# A nanobody against a universal stress protein

The target is a universal stress protein from *Aeromonas allosaccharophila*, possibly a single domain of it: MRNNIMLMLQGVDGEHDLFQYATALAKTLNGKLTLVHVIFNQKENARVLNVDIRSSISDRELAIRQKINEWRLSTDIIPNIETLLTDDIGNDLQTLLERCKINLLVIG

The starting binder is a nanobody (VHH): QVQLQESGGGLVQPGGSLRLSCAASGSISGILGIGWYRQPPGKQREWVATIKSSGSLKYADSVKGRFAISRDNAKNTVYLQMNDLKPEDTAVYYCNAIMDMSNSWGQGTQVTVSS

Folding the sequences together gives this model.
Amino acid sequence: MRNNIMLMLQGVDGEHDLFQYATALAKTLNGKLTLVHVIFNQKENARVLNVDIRSSISDRELAIRQKINEWRLSTDIIPNIETLLTDDIGNDLQTLLERCKINLLVIG
Amino acid sequence: QVQLQESGGGLVQPGGSLRLSCAASGSISGILGIGWYRQPPGKQREWVATIKSSGSLKYADSVKGRFAISRDNAKNTVYLQMNDLKPEDTAVYYCNAIMDMSNSWGQGTQVTVSS
Repeated sequence: MRNNIMLMLQGVDGEHDLFQYATALAKTLNGKLTLVHVIFNQKENARVLNVDIRSSISDRELAIRQKINEWRLSTDIIPNIETLLTDDIGNDLQTLLERCKINLLVIG
Repeated sequence: QVQLQESGGGLVQPGGSLRLSCAASGSISGILGIGWYRQPPGKQREWVATIKSSGSLKYADSVKGRFAISRDNAKNTVYLQMNDLKPEDTAVYYCNAIMDMSNSWGQGTQVTVSS
């Protein structure tokens, strides 16, 4: 069985280094890499903050997709990509790990 | 979707040159870039060079100064000019098209550098 490695991304700084680490690990283990862009659904926070949170989420999603596409253009391992919209990260992550048969998780 | 066909591989002596072609067809307007990869005998596939849709170029350190990537938009074809070939350049060469959230591989073309 090949190792199935997941890297969770939230669109914050420093994640390119995590991507490079996860890519090197996948290459060393002759495994697969799945990138998961996690978007936290924080409706209650949007009400409290009184900000244009949906526009901000849209811009953040676009920015991380652009980064991921740039990383894919010059990497040894071309990853599978998933988006996880969640208000219950514990349960939703467990479901995703089982569905994708992940046996290694990299988080920042 | 996008289909890719490599050509131009063959047997060449050390120090020789080859030009590989990657012809793209199908839904090509969504291509963000086309990359060349190679798989040496008994080794894992590795990245060689990429041309972005913008025209920007990037090369792996092992081929800088010897390989040049270019494209002909009229023919929807990307080329890899390989000069000063060495035995370690022996591999099956593949092209890959990167699209938003997806990619497509060609079938590969064999390059053998031997006396």

The site centres on a helical stretch of the target, from R65 to S74, and the loop that follows, with K27 and I81 also taking part. The binder's CDR3 meets target R65, N69, R72, L73, I78 and I81. CDR1 touches N69, CDR2 meets E70, L73 and S74, and the framework covers S74 to I78 and reaches K27. Numbering is sequential along each chain, not by an antibody scheme, and every replacement is in the binder.

All structures here are predicted, and the binding outcomes are computed from their interfaces rather than measured.

## The binder's loops around target L73 and I78

Round 1 makes G33L/N96T. The variant's predicted affinity seems far lower than that of the starting design. Binder G33 only grazes target L73, and binder N96 rests on target I78. The variant cannot be placed on the target with confidence. A leucine may not fit where glycine sits, but the two replacements cannot be judged separately.

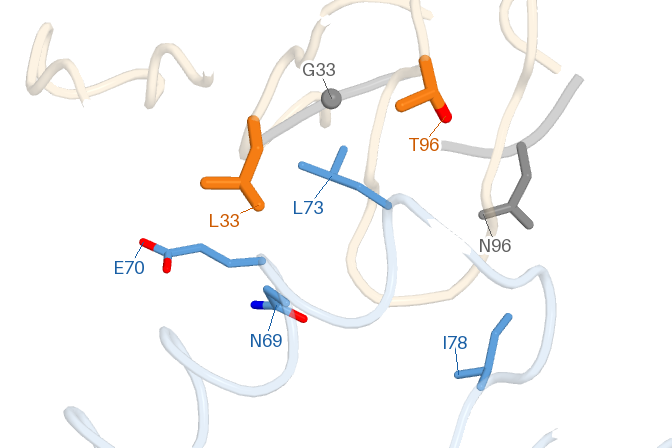
G33L/N96T is shown with target N69, E70, L73 and I78, with old side chains gray, new ones orange and target residues blue. These views use one predicted model apiece and draw its polar contacts as dashes; the text goes by what most predictions agree on, which may be fewer bonds.

Round 2 makes L32I/N103Q. In silico, affinity improves over the starting design, and the pair is carried forward. In CDR1, I32 lies against target N69 as the leucine did. In CDR3, N103 only brushes target R72 and I78, whereas the longer Q103 settles on I78. Binder D100 gains a backbone hydrogen bond to target R72, while binder Y37 loses its bond to the target T75 backbone. Glutamine's reach may help, though either replacement could be responsible.

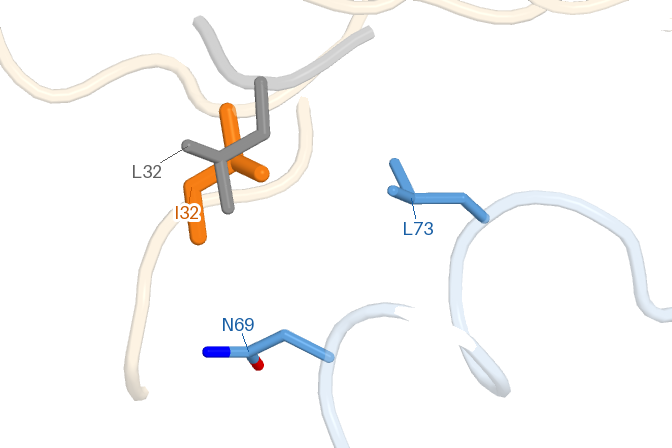
L32I is shown beside target N69 and L73.

Round 3 makes T50N/D100L. For binding, the pair is predicted to leave the design far inferior to the best design so far. T50, in CDR2, lies against target L73 and hydrogen-bonds to its backbone. D100 lies against target R65 and hydrogen-bonds to N69 and, through its backbone, to R72. Both positions change together, and no reliable binding arrangement emerges.

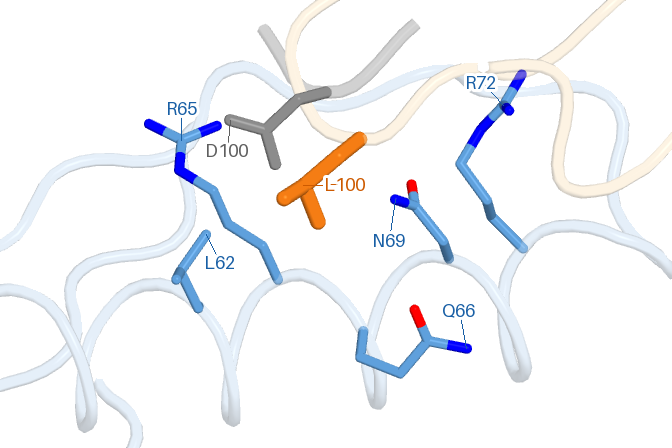
D100L is shown among target L62, R65, Q66, N69 and R72.

Round 4 makes N96W. Benchmarked against the best design so far, the variant ranks lower for predicted binding. The tryptophan extends this position's contact from target I78 to R72 and L73 as well. However, binder I98 and Q103 both leave I78, and D100 loses its backbone bond to target R72. Despite some new framework contacts, the large ring appears to gain its place at its neighbours' expense.

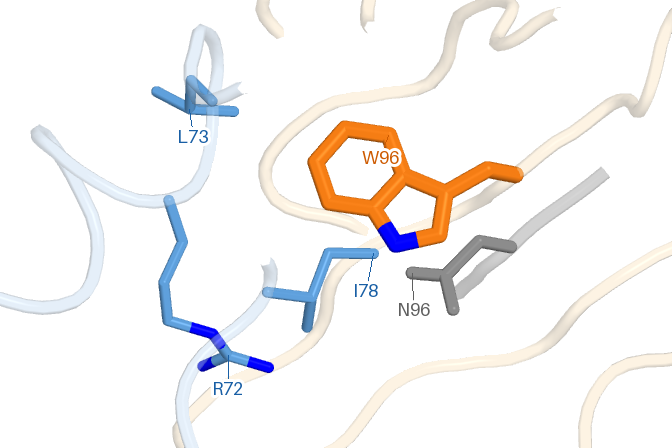
N96W is shown with target R72, L73 and I78.

## Binder position 100 and the CDR2 loop

Round 5 makes D100L alone. The computed annotation is strongly affinity-reducing. Aspartate offers a negative charge beside target R65 and a hydrogen-bond acceptor for N69. Leucine is similar in shape but offers neither, and the model finds no dependable complex. This replacement is therefore enough to account for round 3, leaving the effect of T50N unknown.

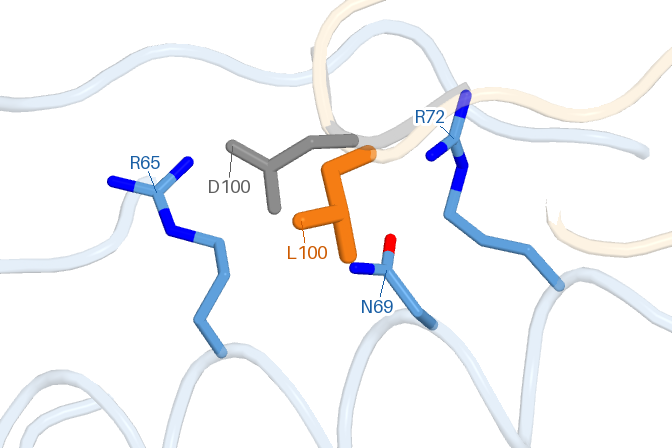
D100L, with the variant laid onto the earlier design's pose, is shown with target R65, N69 and R72.

Round 6 makes D100S. Predicted affinity appears lower than that of the best design so far. Serine keeps the backbone hydrogen bond to target R72 but loses the contacts with R65 and N69. A small polar residue seems to preserve the loop's placement without doing the work of the carboxylate.

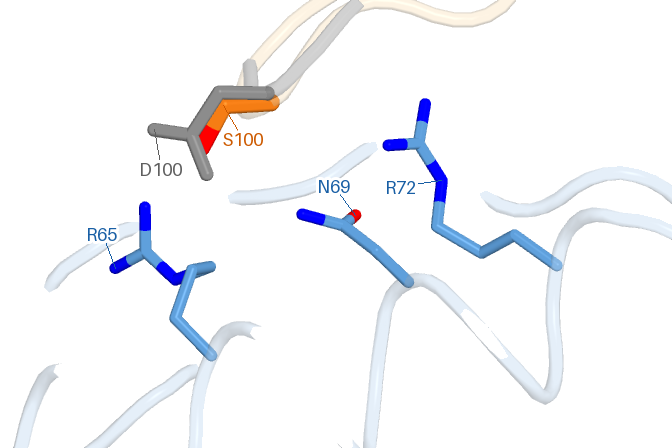
D100S is shown with target R65, N69 and R72.

Round 7 makes S56K. In silico, affinity is on par with the best design so far, which stays unchanged. Neither serine nor lysine at this CDR2 position holds a steady contact with the target, so the added charge probably has nothing to act on.

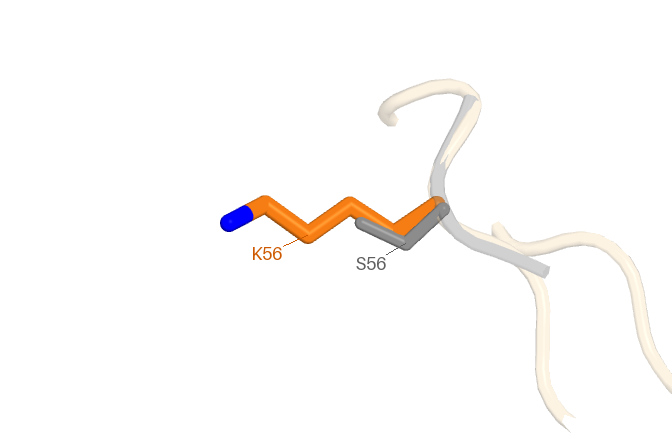
S56K is shown with no target residue close enough to be drawn.

Round 8 makes D100Y. Tyrosine is expected to make the binder far inferior to the best design so far. Aspartate's contacts with target R65, N69 and R72 give way to a complex too uncertain to interpret. Tyrosine can form hydrogen bonds, but it is bulky and uncharged. Together with leucine and serine, it suggests that this position needs a compact polar group, preferably an acidic one.

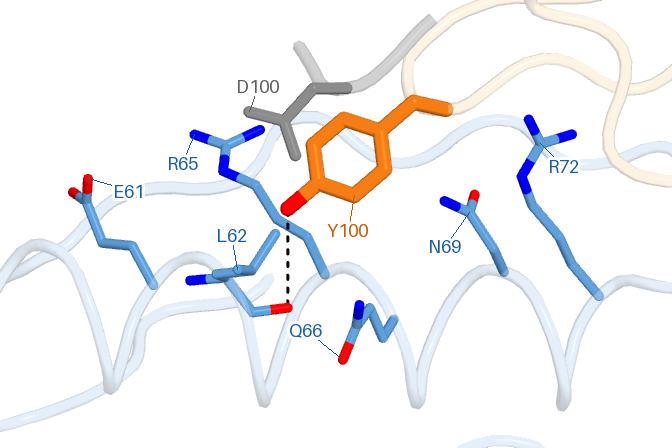
D100Y is shown among target E61, L62, R65, Q66, N69 and R72.

## CDR3 along the target helix, and CDR1 beside N69

Round 9 makes Q103E. Set against the best design so far, the variant ranks lower for predicted binding. Glutamate keeps glutamine's contact with target I78 and adds a salt bridge to R72. Binder Y37 and M101 gain hydrogen bonds, but D100 loses its backbone bond to R72. The salt bridge may not repay that disturbance, or the cost of stripping water from a charge beside hydrophobic I78.

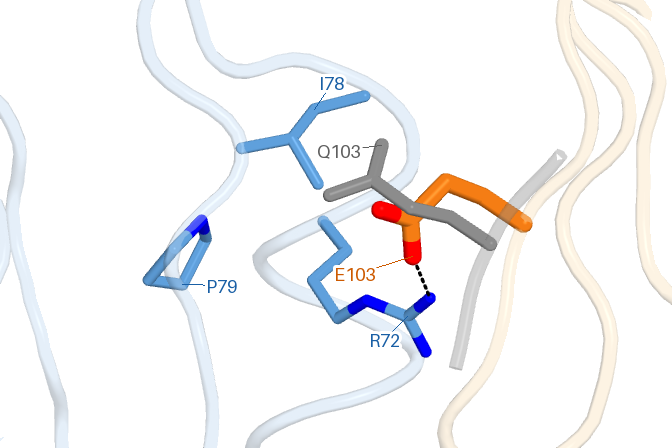
Q103E is shown with target R72, I78 and P79.

Round 10 makes S102R. The computed annotation is affinity-enhancing, and R102 is carried forward. Both residues hydrogen-bond to target R72 through the backbone, so the visible differences lie in the framework. Binder Y37 moves from target I78 to T75, and binder R45 gains a backbone bond to target K27, while binder Q44 and W47 lose bonds to target N30 and D76. Arginine may favor a shifted seating of the nanobody, but its own contacts do not explain the gain.

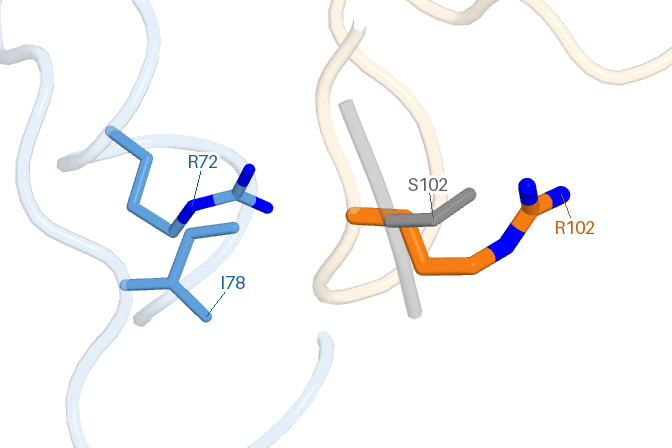
S102R, with the old binder laid onto the new pose, is shown with target R72 and I78.

Round 11 makes I32V. The variant's modelled affinity seems far below that of the best design so far. Isoleucine rests on target N69, whereas valine, one carbon shorter, loses that contact and only skims L73. Both branch at the beta carbon, so the difference probably comes down to reach.

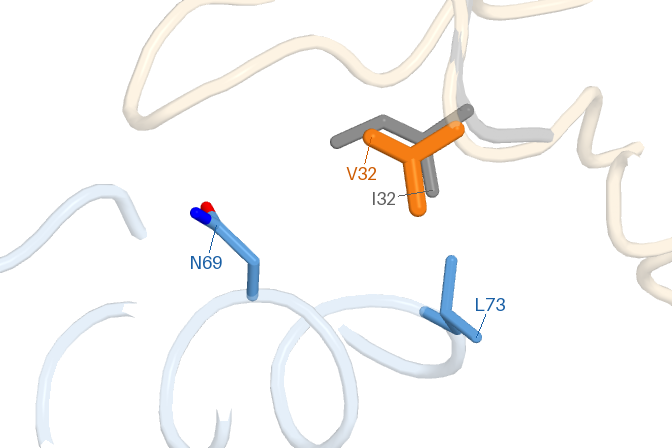
I32V is shown beside target N69 and L73.

Round 12 makes R102E. In silico, affinity declines steeply relative to the best design so far. The backbone bond to target R72 survives, and binder W47 and W105 pick up contacts. But binder Y37 no longer lies on target T75, R45 loses target K27, and M101 leaves target P79. Reversing the charge appears to undo much of the seating that came with arginine.

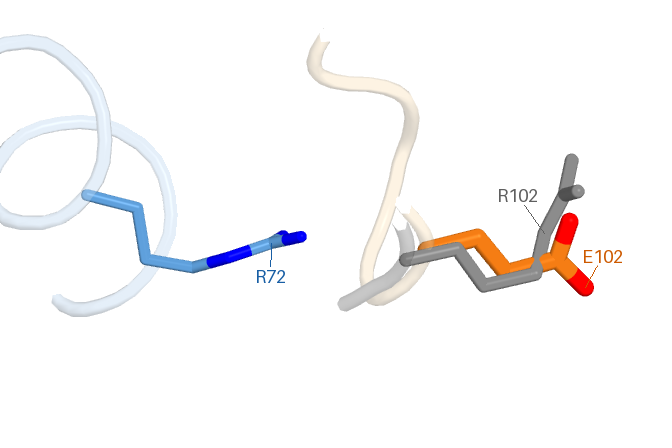
R102E, with the old binder laid onto the new pose, is shown with target R72.

Round 13 makes M101W. For binding, tryptophan is predicted to make the design inferior to the best design so far. Methionine lies among target R65, I68, P79 and I81, and its backbone hydrogen-bonds to N69. Tryptophan keeps R65, I68 and I81 but gives up P79 and that bond, while binder Y37 and R45 lose target T75 and K27. A rigid ring probably fits this largely hydrophobic patch less well than a flexible chain.

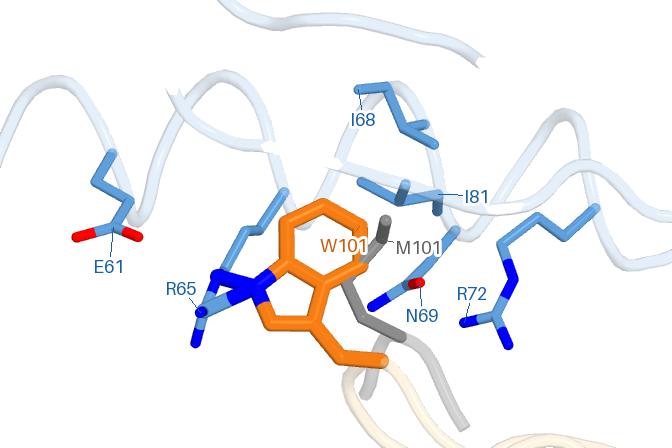
M101W, with the old binder laid onto the new pose, is shown among target E61, R65, I68, N69, R72 and I81.

## The surfaces around target N69, R72 and L73

Round 14 makes T50I/I98S. Benchmarked against the best design so far, the variant ranks about equally for predicted binding, and it is not kept. I50 still touches target L73 but lacks the hydroxyl that bonded to its backbone, and binder W47 also loses a bond there. S98 trades isoleucine's contact with L73 for a hydrogen bond to target R72. The effects may cancel, or both may be small.

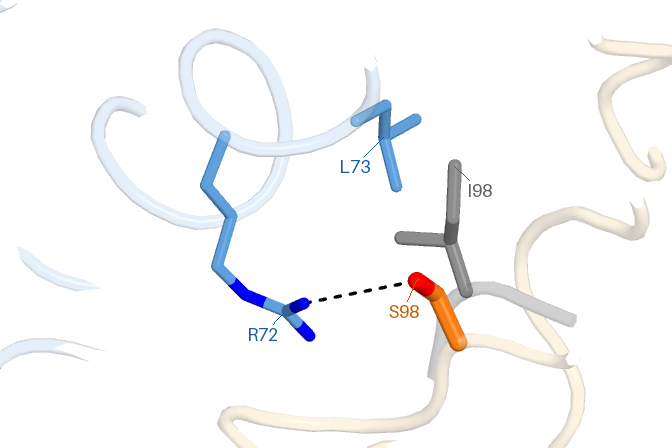
I98S is shown with target R72 and L73.

Round 15 makes R102L. The computed annotation is strongly affinity-reducing. Leucine retains the backbone bond to target R72. As with glutamate, however, binder Y37, R45 and M101 lose their contacts with target T75, K27 and P79, and the framework returns to contacts seen with serine. Since leucine is neutral, charge repulsion cannot explain both declines. Arginine's positive charge or length may matter, though it shows no direct side-chain partner.

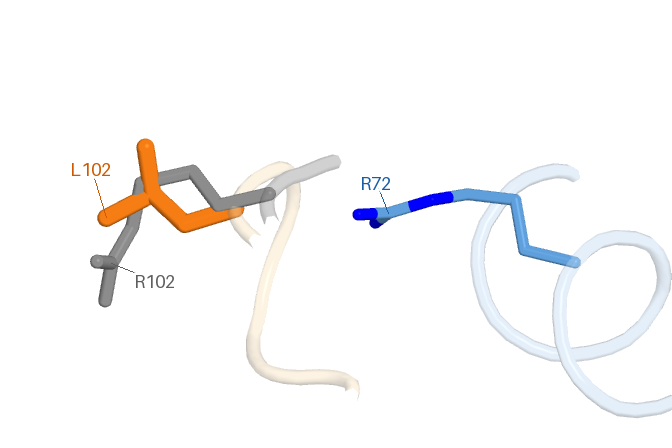
R102L, with the old binder laid onto the new pose, is shown with target R72.

Round 16 makes I32M. Predicted affinity appears lower than that of the best design so far. Methionine reaches target N69 just as isoleucine does, so the contacts do not explain the decline. It may be long enough, unlike valine, yet too flexible to fit as snugly as isoleucine.

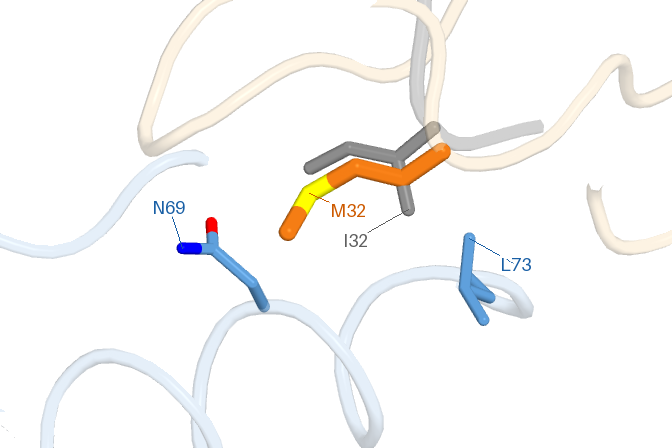
I32M is shown beside target N69 and L73.

Round 17 makes I98K. In silico, affinity improves over the best design so far, and K98 is carried forward. Isoleucine touches only target L73. Lysine keeps that contact, lies along R72 and hydrogen-bonds to the T75 backbone. Its hydrocarbon stem seems to serve as a nonpolar side chain while its amine reaches a carbonyl, a combination that neither isoleucine nor serine can offer.

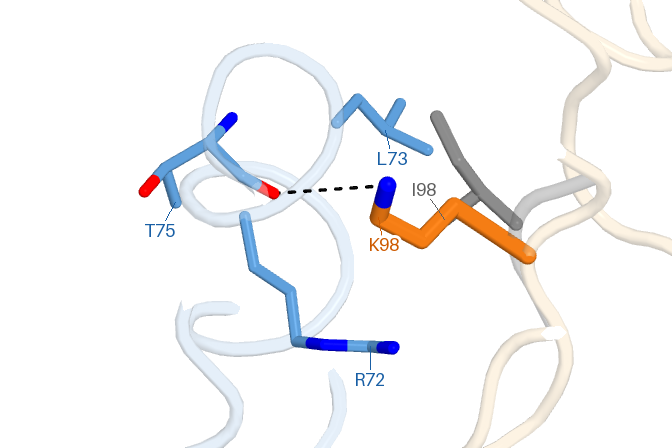
I98K is shown with target R72, L73 and T75.

Round 18 makes M101N. Asparagine is expected to leave the binder inferior to the best design so far. The backbone bond to target N69 remains, but the contacts with R65, I68, P79 and I81 all disappear. Asparagine is probably too short and polar for the patch where tryptophan seemed too bulky.

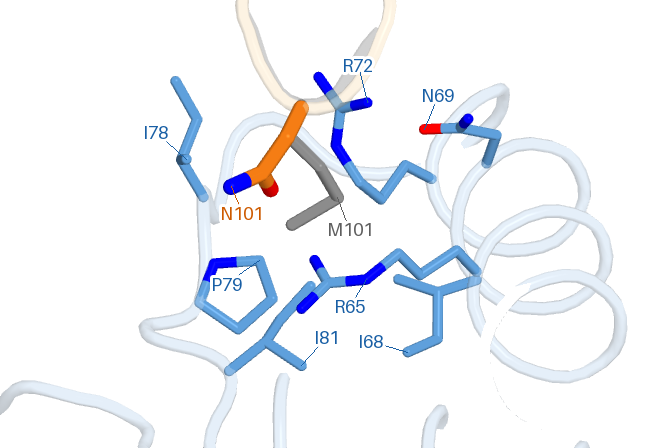
M101N is shown among target R65, I68, N69, R72, I78, P79 and I81.

Round 19 makes G33S/K98R. Set against the best design so far, the variant ranks far lower for predicted binding. G33 sits at the edge of target L73, while K98 spans R72, L73 and the T75 backbone. With both replaced, no trustworthy placement is found. Round 1 also altered G33 and ended this way, hinting that there is no room for a side chain there, but arginine's broader tip at 98 could also be responsible.

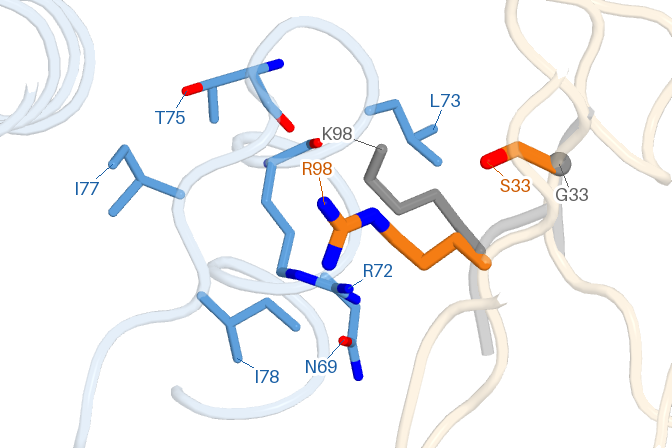
G33S/K98R, with the variant laid onto the earlier design's pose, is shown with target N69, R72, L73, T75, I77 and I78.

## The whole interface

The best design overall comes from round 17 and carries L32I/I98K/S102R/N103Q. It is predicted to bind far better than the starting design, with moderate confidence in its interface.

Its sequence is: QVQLQESGGGLVQPGGSLRLSCAASGSISGIIGIGWYRQPPGKQREWVATIKSSGSLKYADSVKGRFAISRDNAKNTVYLQMNDLKPEDTAVYYCNAKMDMRQSWGQGTQVTVSS

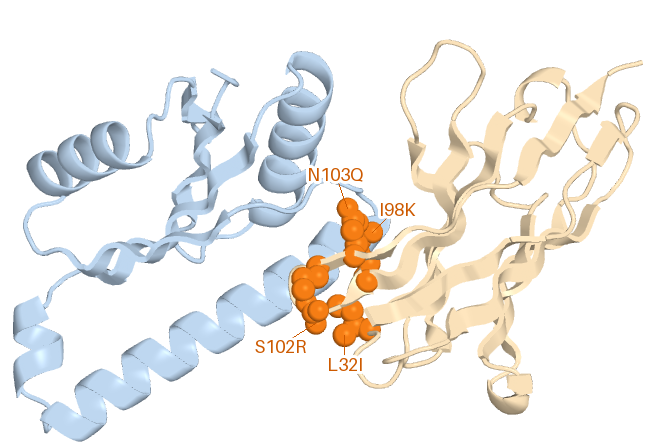
The whole final complex is shown with the target pale blue, the binder pale orange and the side chains that differ from the start as orange spheres.

The predictions favor a CDR3 that follows the target helix closely. Binder position 100 suits aspartate, which in the final model forms a salt bridge with target R65 and a hydrogen bond with N69. Position 101 suits flexible, nonpolar methionine against target I68, P79 and I81, and position 98 suits lysine, crossing R72 and L73 to the T75 backbone. Arginine is preferred at 102, apparently for indirect reasons, and neutral glutamine over glutamate at 103, beside target I78.

In CDR1, isoleucine at 32 is favored over valine or methionine against target N69 and L73. Keeping G33 is prudent, although it was never replaced alone. Binder K52 pairs with target E70, and framework residues Y37, Q44, R45, W47 and W105 cover target K27 and S74 to D76, but none of these binder residues was varied.

The predictions argue against tryptophan at 96 or 101, a short polar residue at 101, loss of the carboxylate at 100, and glutamate or leucine at 102. An added contact, even a salt bridge, can come with weaker predicted binding when neighbouring residues lose their hold on the target.